The binder, a nanobody (VHH), covers a surface of a DUF4258 domain-containing protein from Bacillota that is made up of strands, neighbouring loops and part of a helix. Nonpolar side chains share this surface with polar and charged ones.

Target sequence: MKVIVTVHARQRLHEERQRGIRVEDIIRAANQIPGSVPIATRFRGFMSLSGRTFDIVAKDIAQGRLVITVIGK

Starting binder sequence: EVQLVESGGRLVRTGGSLRLSCAASGYTVSFIDSGWFRQAPGKEREVVAAIDDIFGSTWYADSVKGRFTISRDNAKNTVYLQMNSLKPEDTAVYYCARARLDDESDSEDPLKVYWGQGTQVTVSS

Predicted structure:
Amino acid sequence: MKVIVTVHARQRLHEERQRGIRVEDIIRAANQIPGSVPIATRFRGFMSLSGRTFDIVAKDIAQGRLVITVIGK
Amino acid sequence: EVQLVESGGRLVRTGGSLRLSCAASGYTVSFIDSGWFRQAPGKEREVVAAIDDIFGSTWYADSVKGRFTISRDNAKNTVYLQMNSLKPEDTAVYYCARARLDDESDSEDPLKVYWGQGTQVTVSS
């Protein structure tokens, strides 16, 4: 599906907490979420290629699945 | 501190209409998402309708499409649910939920979700 990563979420990737998490990891995570996401929801427990665990906040809009932010673990 | 107050729930006959309101109180807060949920006795809470506060995109559960309309009034910081052609199976407590993003660098829980107390809607035969 089309995944849209906000400027905010991309900026969060440059923070220390998100080290080792890349935009491609976020897109893959958003595509793993089954069904529709009608309201902003935190999805937990994704793994980056570098081995970092992270969560995303996402919701579905007319243009696709919007990733609003990322939370590195 | 943000508080959400629902109103408008009451007893109506099948085929009737209701408008629910969800007003936010407290200091000015920018929400990113808003929705209406319902919970019937013995069932899990389910999302009924949602509206994206930034882009205005709407979503509806299949069971209410064409009958229910979610809308917002930003000047009043209020979200509405217009319910038409009501059926007995629409009987439930209706809850408003609204979310804001608080994801500064050190935030442990960046998605802040607020819930109202609920308003009872009863649809009789």

Numbering is sequential along each chain and follows no antibody scheme. On the target, the strands supply T41, R42, V57, K59, I61, L66, I68, T69 and I71, and the loops supply E15, R17, S36, P38, I39, A40 and A62, while H8 and R12 are helical.

Each step ranks a variant against the baseline, the best design up to that point. All structures and binding effects here are model predictions, and experiments might show otherwise.

## Step 1: D33→G and L101→N

Together, D33→G in CDR1 and L101→N in CDR3 leave the binder's predicted hold far looser than the baseline's. D33 lies against target I39 and A40 and hydrogen-bonds to the A40 backbone, while L101 meets target H8, I68 and T69. The variant cannot be placed reliably, so its contacts are unknown and neither mutation can be singled out.

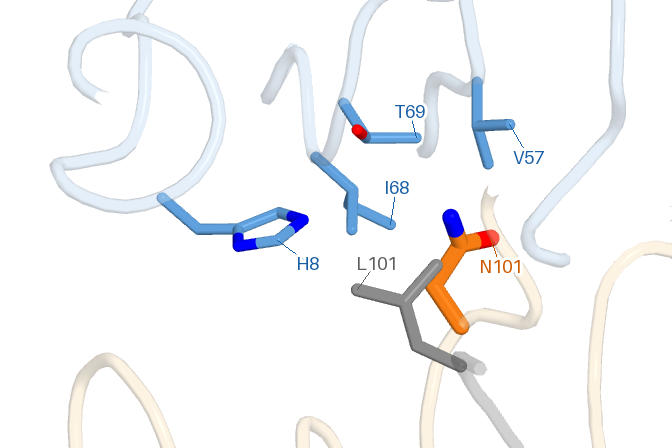
L101→N with the old side chain in gray, the new one in orange, and target H8, V57, I68 and T69 in blue. Only one of the repeated predictions is pictured each time, with dashes for its possible hydrogen bonds; only those that persist from model to model count as bonds in the text.

## Step 2: D33→S

Under D33→S, interaction with the target is predicted to be favoured. Serine keeps the hydrogen bond to the target A40 backbone and still rests against that residue, although contact with target I39 drops out in this model, as does L101's with target T69. A small neutral group may make this bond without the cost of burying a charge. S33 joins the baseline.

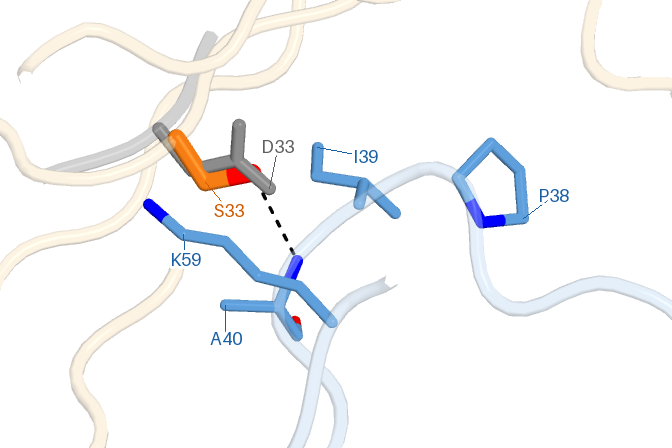
D33→S beside target P38, I39, A40 and K59.

## Step 3: I54→D

The thing to know about I54→D is that it strengthens the modelled interaction. The CDR2 isoleucine has no consistent partner, whereas aspartate forms a salt bridge with target K59. That lysine already pairs with binder D52 and appears to suit a second carboxylate nearby. D54 is carried forward.

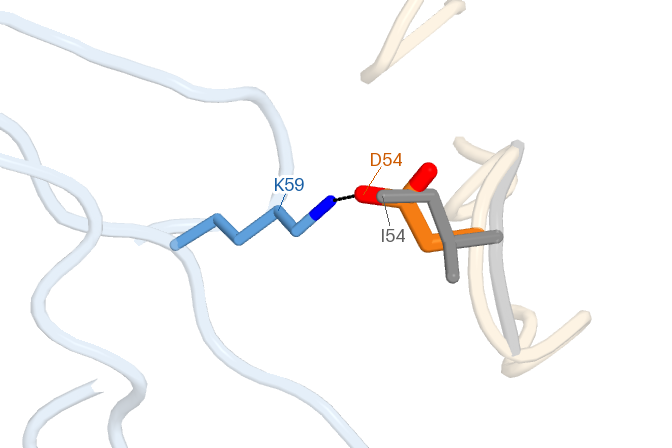
I54→D beside target K59.

## Step 4: S34→F

S34→F leaves the computed hold much looser. Both side chains at this CDR1 position only graze target I39, but the variant loses the bridge from D54 to target K59. The bulky ring may disturb the neighbouring binder loops. The baseline keeps S34.

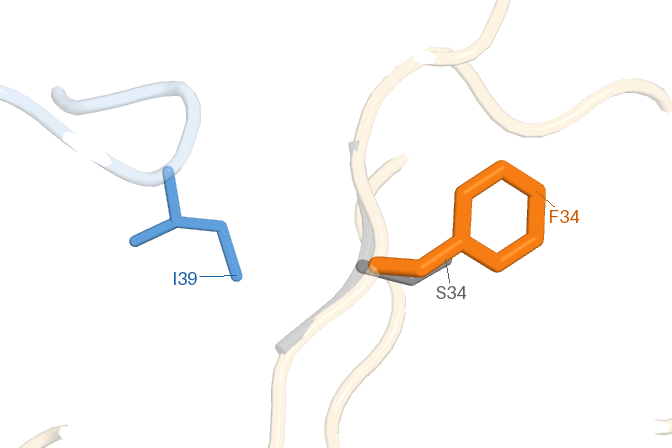
S34→F beside target I39.

## Step 5: S33→G

With S33→G, binding is expected to be strongly disfavoured. In the current baseline, serine touches target I39 and A40 and hydrogen-bonds to the A40 backbone; glycine merely brushes I39. Binder I32 and F37 also lose target I68 and I39, respectively, suggesting that the small polar side chain helps seat the surrounding patch. S33 stays.

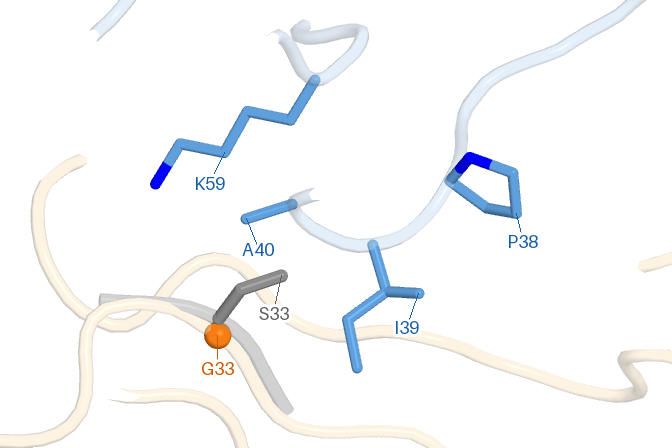
S33→G with target P38, I39, A40 and K59.

## Step 6: S105→D

S105→D leaves the predicted interaction essentially alone. This CDR3 position trades a glancing contact with target R12 for one with target E15, and probably lies too far out for the added charge to matter. The baseline is unchanged.

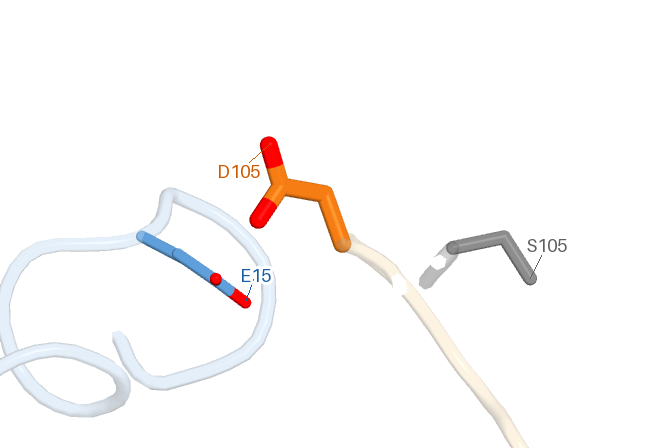
S105→D beside target E15.

## Step 7: S107→D and E108→D

S107→D and E108→D in CDR3 leave the modelled hold tighter. Where S107 only skims target R17 and I71, D107 forms a salt bridge with target R12 and lies against R17 with a backbone hydrogen bond. D108 preserves the glutamate's bridge to target R17 and backbone bond to target R42, and L101 regains target T69.

These gains apparently outweigh placing D107 near the like charge of target E15 and losing two links, D106's backbone bond to target R17 and D109's bridge to target R42. Both mutations enter the baseline, their separate contributions unknown.

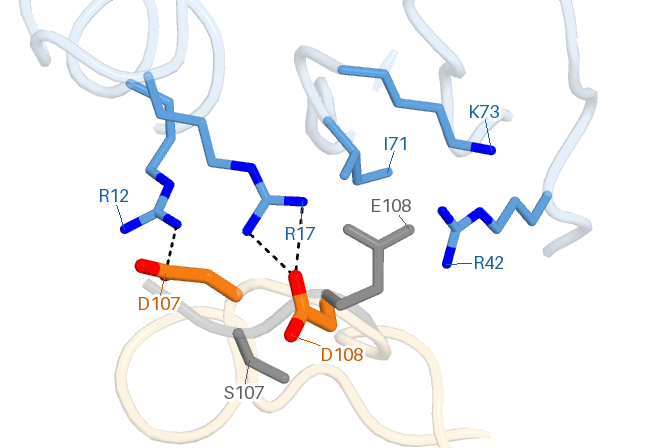
S107→D and E108→D with target R12, R17, R42, I71 and K73.

## Step 8: L101→P

Under L101→P, interaction is predicted to be heavily disfavoured. Leucine rests on target I68 and T69, while the proline variant has no dependable bound arrangement. Proline shortens the nonpolar reach and constrains the backbone, either of which could upset CDR3. L101 is retained.

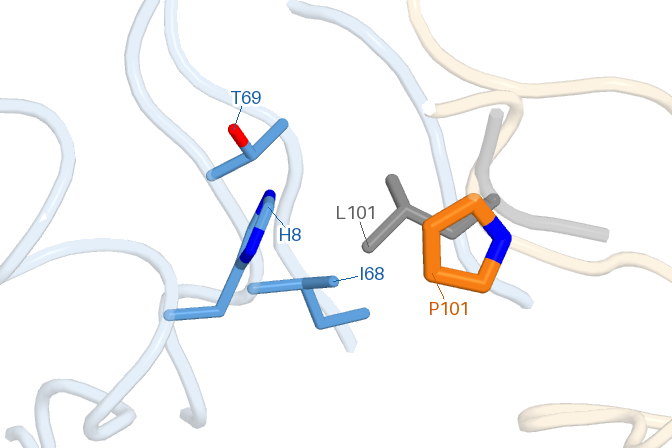
L101→P with target H8, I68 and T69.

## Step 9: F55→Y and L101→Y

The main point about F55→Y with L101→Y is that the pair weakens predicted binding. In CDR2, Y55 keeps target I61 and adds L66. Y101 keeps target I68 and T69, touches H8, and hydrogen-bonds to H8 and T69. Binder D108 and D109 gain bridges to target K73 and R42.

However, I32 loses target I68, and D103 loses its packing with target R12 and hydrogen bond to target T69. The new contacts may come at the expense of better ones. Neither mutation is kept.

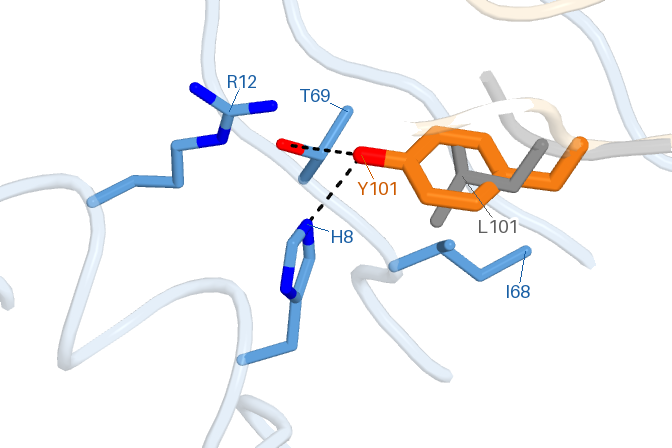
L101→Y with target H8, R12, I68 and T69.

## Step 10: S33→L and G35→E

S33→L and G35→E in CDR1 leave the expected hold looser. The binder sits differently: position 33 gives up target I39 and A40, hydrogen bond included, for target K59, L66 and I68. Position 35 goes from grazing target I39 to a salt bridge with K59. The larger side chains may not fit the original arrangement, and the baseline stands.

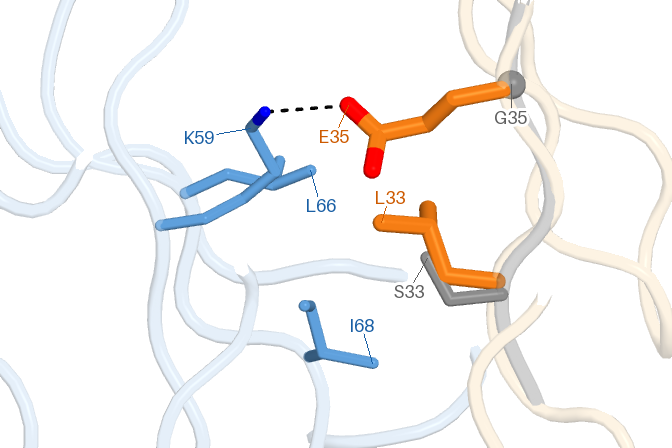
S33→L and G35→E with target K59, L66 and I68, the old binder overlaid on the new pose.

## Step 11: S34→W and L101→M

With S34→W and L101→M, modelled binding is strongly disfavoured. Tryptophan, like serine, hardly reaches target I39, and methionine keeps leucine's partners, target I68 and T69. Elsewhere, I32 loses target I68, S33 its packing with target A40, and D103 its hydrogen bond to target H8. Step 4 makes bulk at position 34 a plausible cause, though methionine may contribute. Both are dropped.

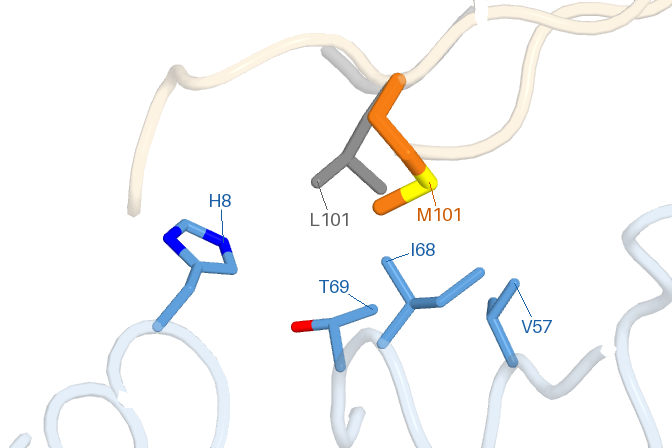
L101→M with target H8, V57, I68 and T69.

## Step 12: A50→L

What matters about A50→L is that it greatly weakens the computed interaction. The CDR2 alanine sits against target P38, whereas leucine meets I39. Binder S33 and framework residues F37 and V47 lose their packing on target A40, I39 and P38, respectively, as if leucine props this patch open. New CDR3 contacts with target K73 and R42 do not compensate, so A50 stays.

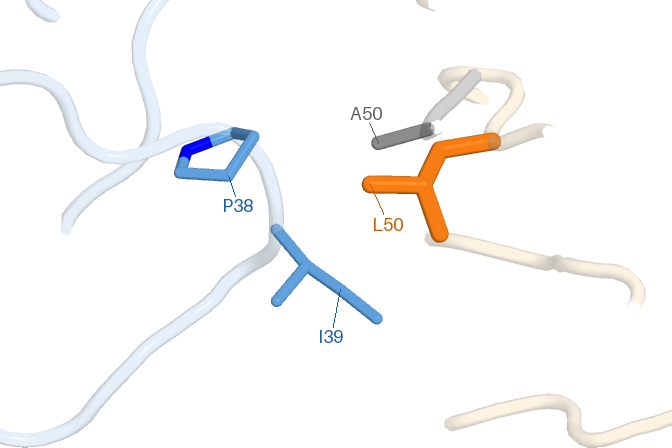
A50→L with target P38 and I39.

## Step 13: S57→L

S57→L in CDR2 leaves the predicted hold far looser. Serine touches target I61 and hydrogen-bonds to the A62 backbone. Leucine touches both residues but has no hydroxyl to make that bond, a likely reason for the decline. L101 also loses target T69, while D108 and D109 gain contacts with target R17 and R42. The baseline keeps S57.

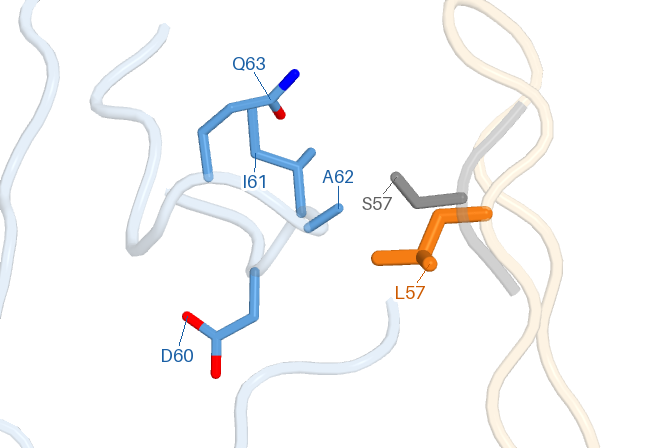
S57→L with target D60, I61, A62 and Q63.

## Step 14: S33→D and E104→D

Under S33→D and E104→D, interaction is expected to be greatly disfavoured. D33 keeps serine's contacts and adds a bridge to target K59, but D54 loses its own bridge to that lysine and I32 loses target A40. In CDR3, E104 skims target H8 and R12, and D104 only R12. Competition for K59 is possible, and step 2 also favours serine, but E104→D is not tested alone. Neither is adopted.

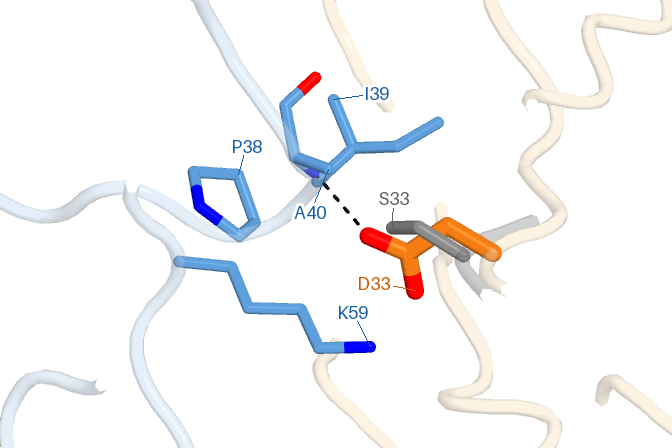
S33→D with target P38, I39, A40 and K59.

## Step 15: L101→D and S105→G

The thing to know about L101→D with S105→G is that the pair sharply weakens modelled binding. Aspartate gives up target I68 and T69 and finds no lasting partner, while position 105 goes from no stable contact to brushing target R12. F55 gains target L66, but I32 loses target I68 and D103 its packing with target H8 and R12. A charge probably suits leucine's largely nonpolar site poorly, although the two effects are not separated. The baseline stands.

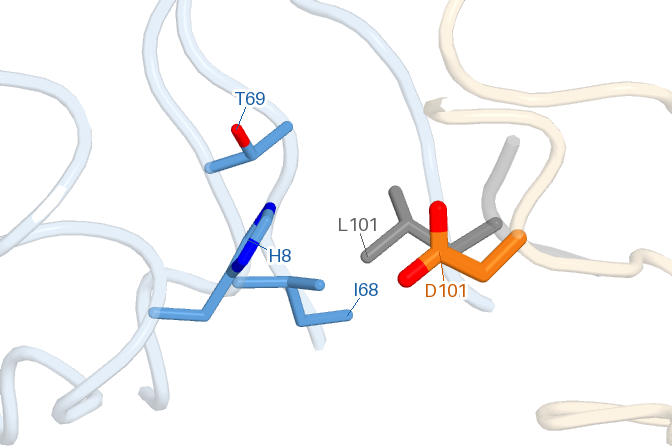
L101→D with target H8, I68 and T69.

## Step 16: F55→Y and R100→Y

F55→Y and R100→Y leave the computed hold looser. Y55 again adds target L66 to I61, and CDR3 position 100 has no consistent target contact as either residue. D109 gains a bridge to target R42, while L101 and D103 lose packing with target T69 and R12. The contacts do not reveal which mutation is responsible, and neither is kept.

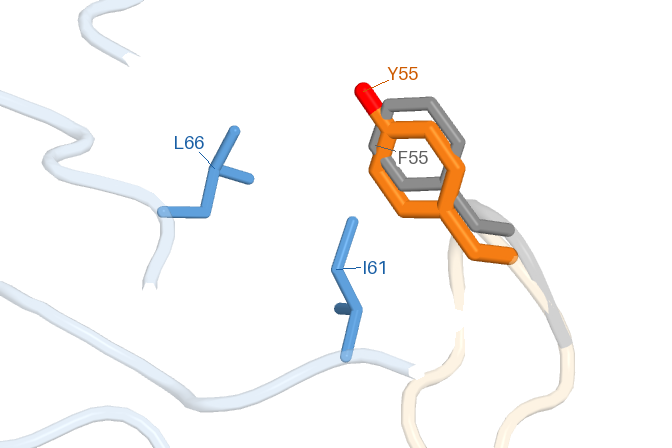
F55→Y with target I61 and L66.

## Step 17: P110→F

With P110→F, predicted binding is strongly disfavoured. Phenylalanine keeps proline's contact with target I71 and adds R17, and D108 gains a bridge to target K73. These contacts do not explain the result; proline's rigid ring may be needed to shape CDR3. P110 stays.

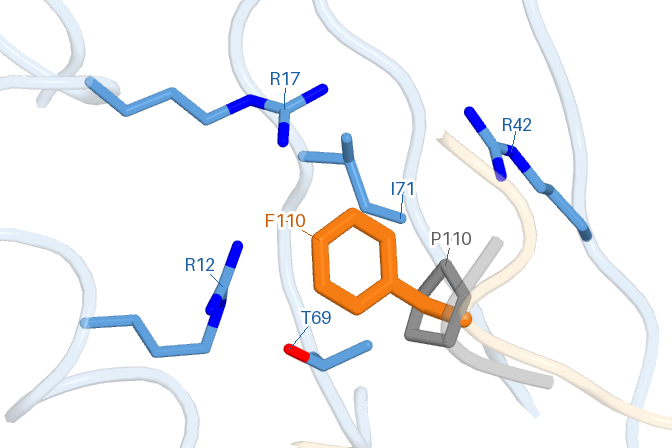
P110→F with target R12, R17, R42, T69 and I71.

## The overall best design

The best design carries D33→S, I54→D, S107→D and E108→D. It ranks far above the start in predicted binding, and its interface is modelled with confidence.

Final binder sequence: EVQLVESGGRLVRTGGSLRLSCAASGYTVSFISSGWFRQAPGKEREVVAAIDDDFGSTWYADSVKGRFTISRDNAKNTVYLQMNSLKPEDTAVYYCARARLDDESDDDDPLKVYWGQGTQVTVSS

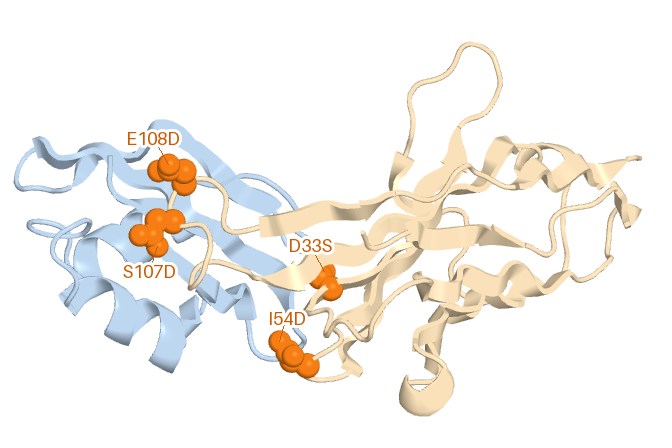
The final complex, with the target in pale blue, the binder in pale orange and the side chains that differ from the start as orange spheres.

## What this target wants

The predictions favour acidic binder residues facing the target's basic ones: D52 and D54 at K59, D103 and D107 at R12, and D108 at R17. They also favour serines at binder positions 33 and 57, which hydrogen-bond to the target backbone at A40 and A62.

Nonpolar side chains carry much of the remaining modelled interface. Binder F37, V47, A50 and W59 cover target P38 and I39, F55 meets target I61, and I32 and L101 share target I68. P110 rests on target I71, and L111 on target A40, T41 and V57.

The predictions argue against bulk at binder positions 34 and 50, glycine or aspartate at 33, leucine at 57 and phenylalanine at 110. Every variant replacing L101 ranks lower, though only proline is tested alone. An added contact is therefore best judged by what happens to the hydrogen bonds, salt bridges and close packing around it.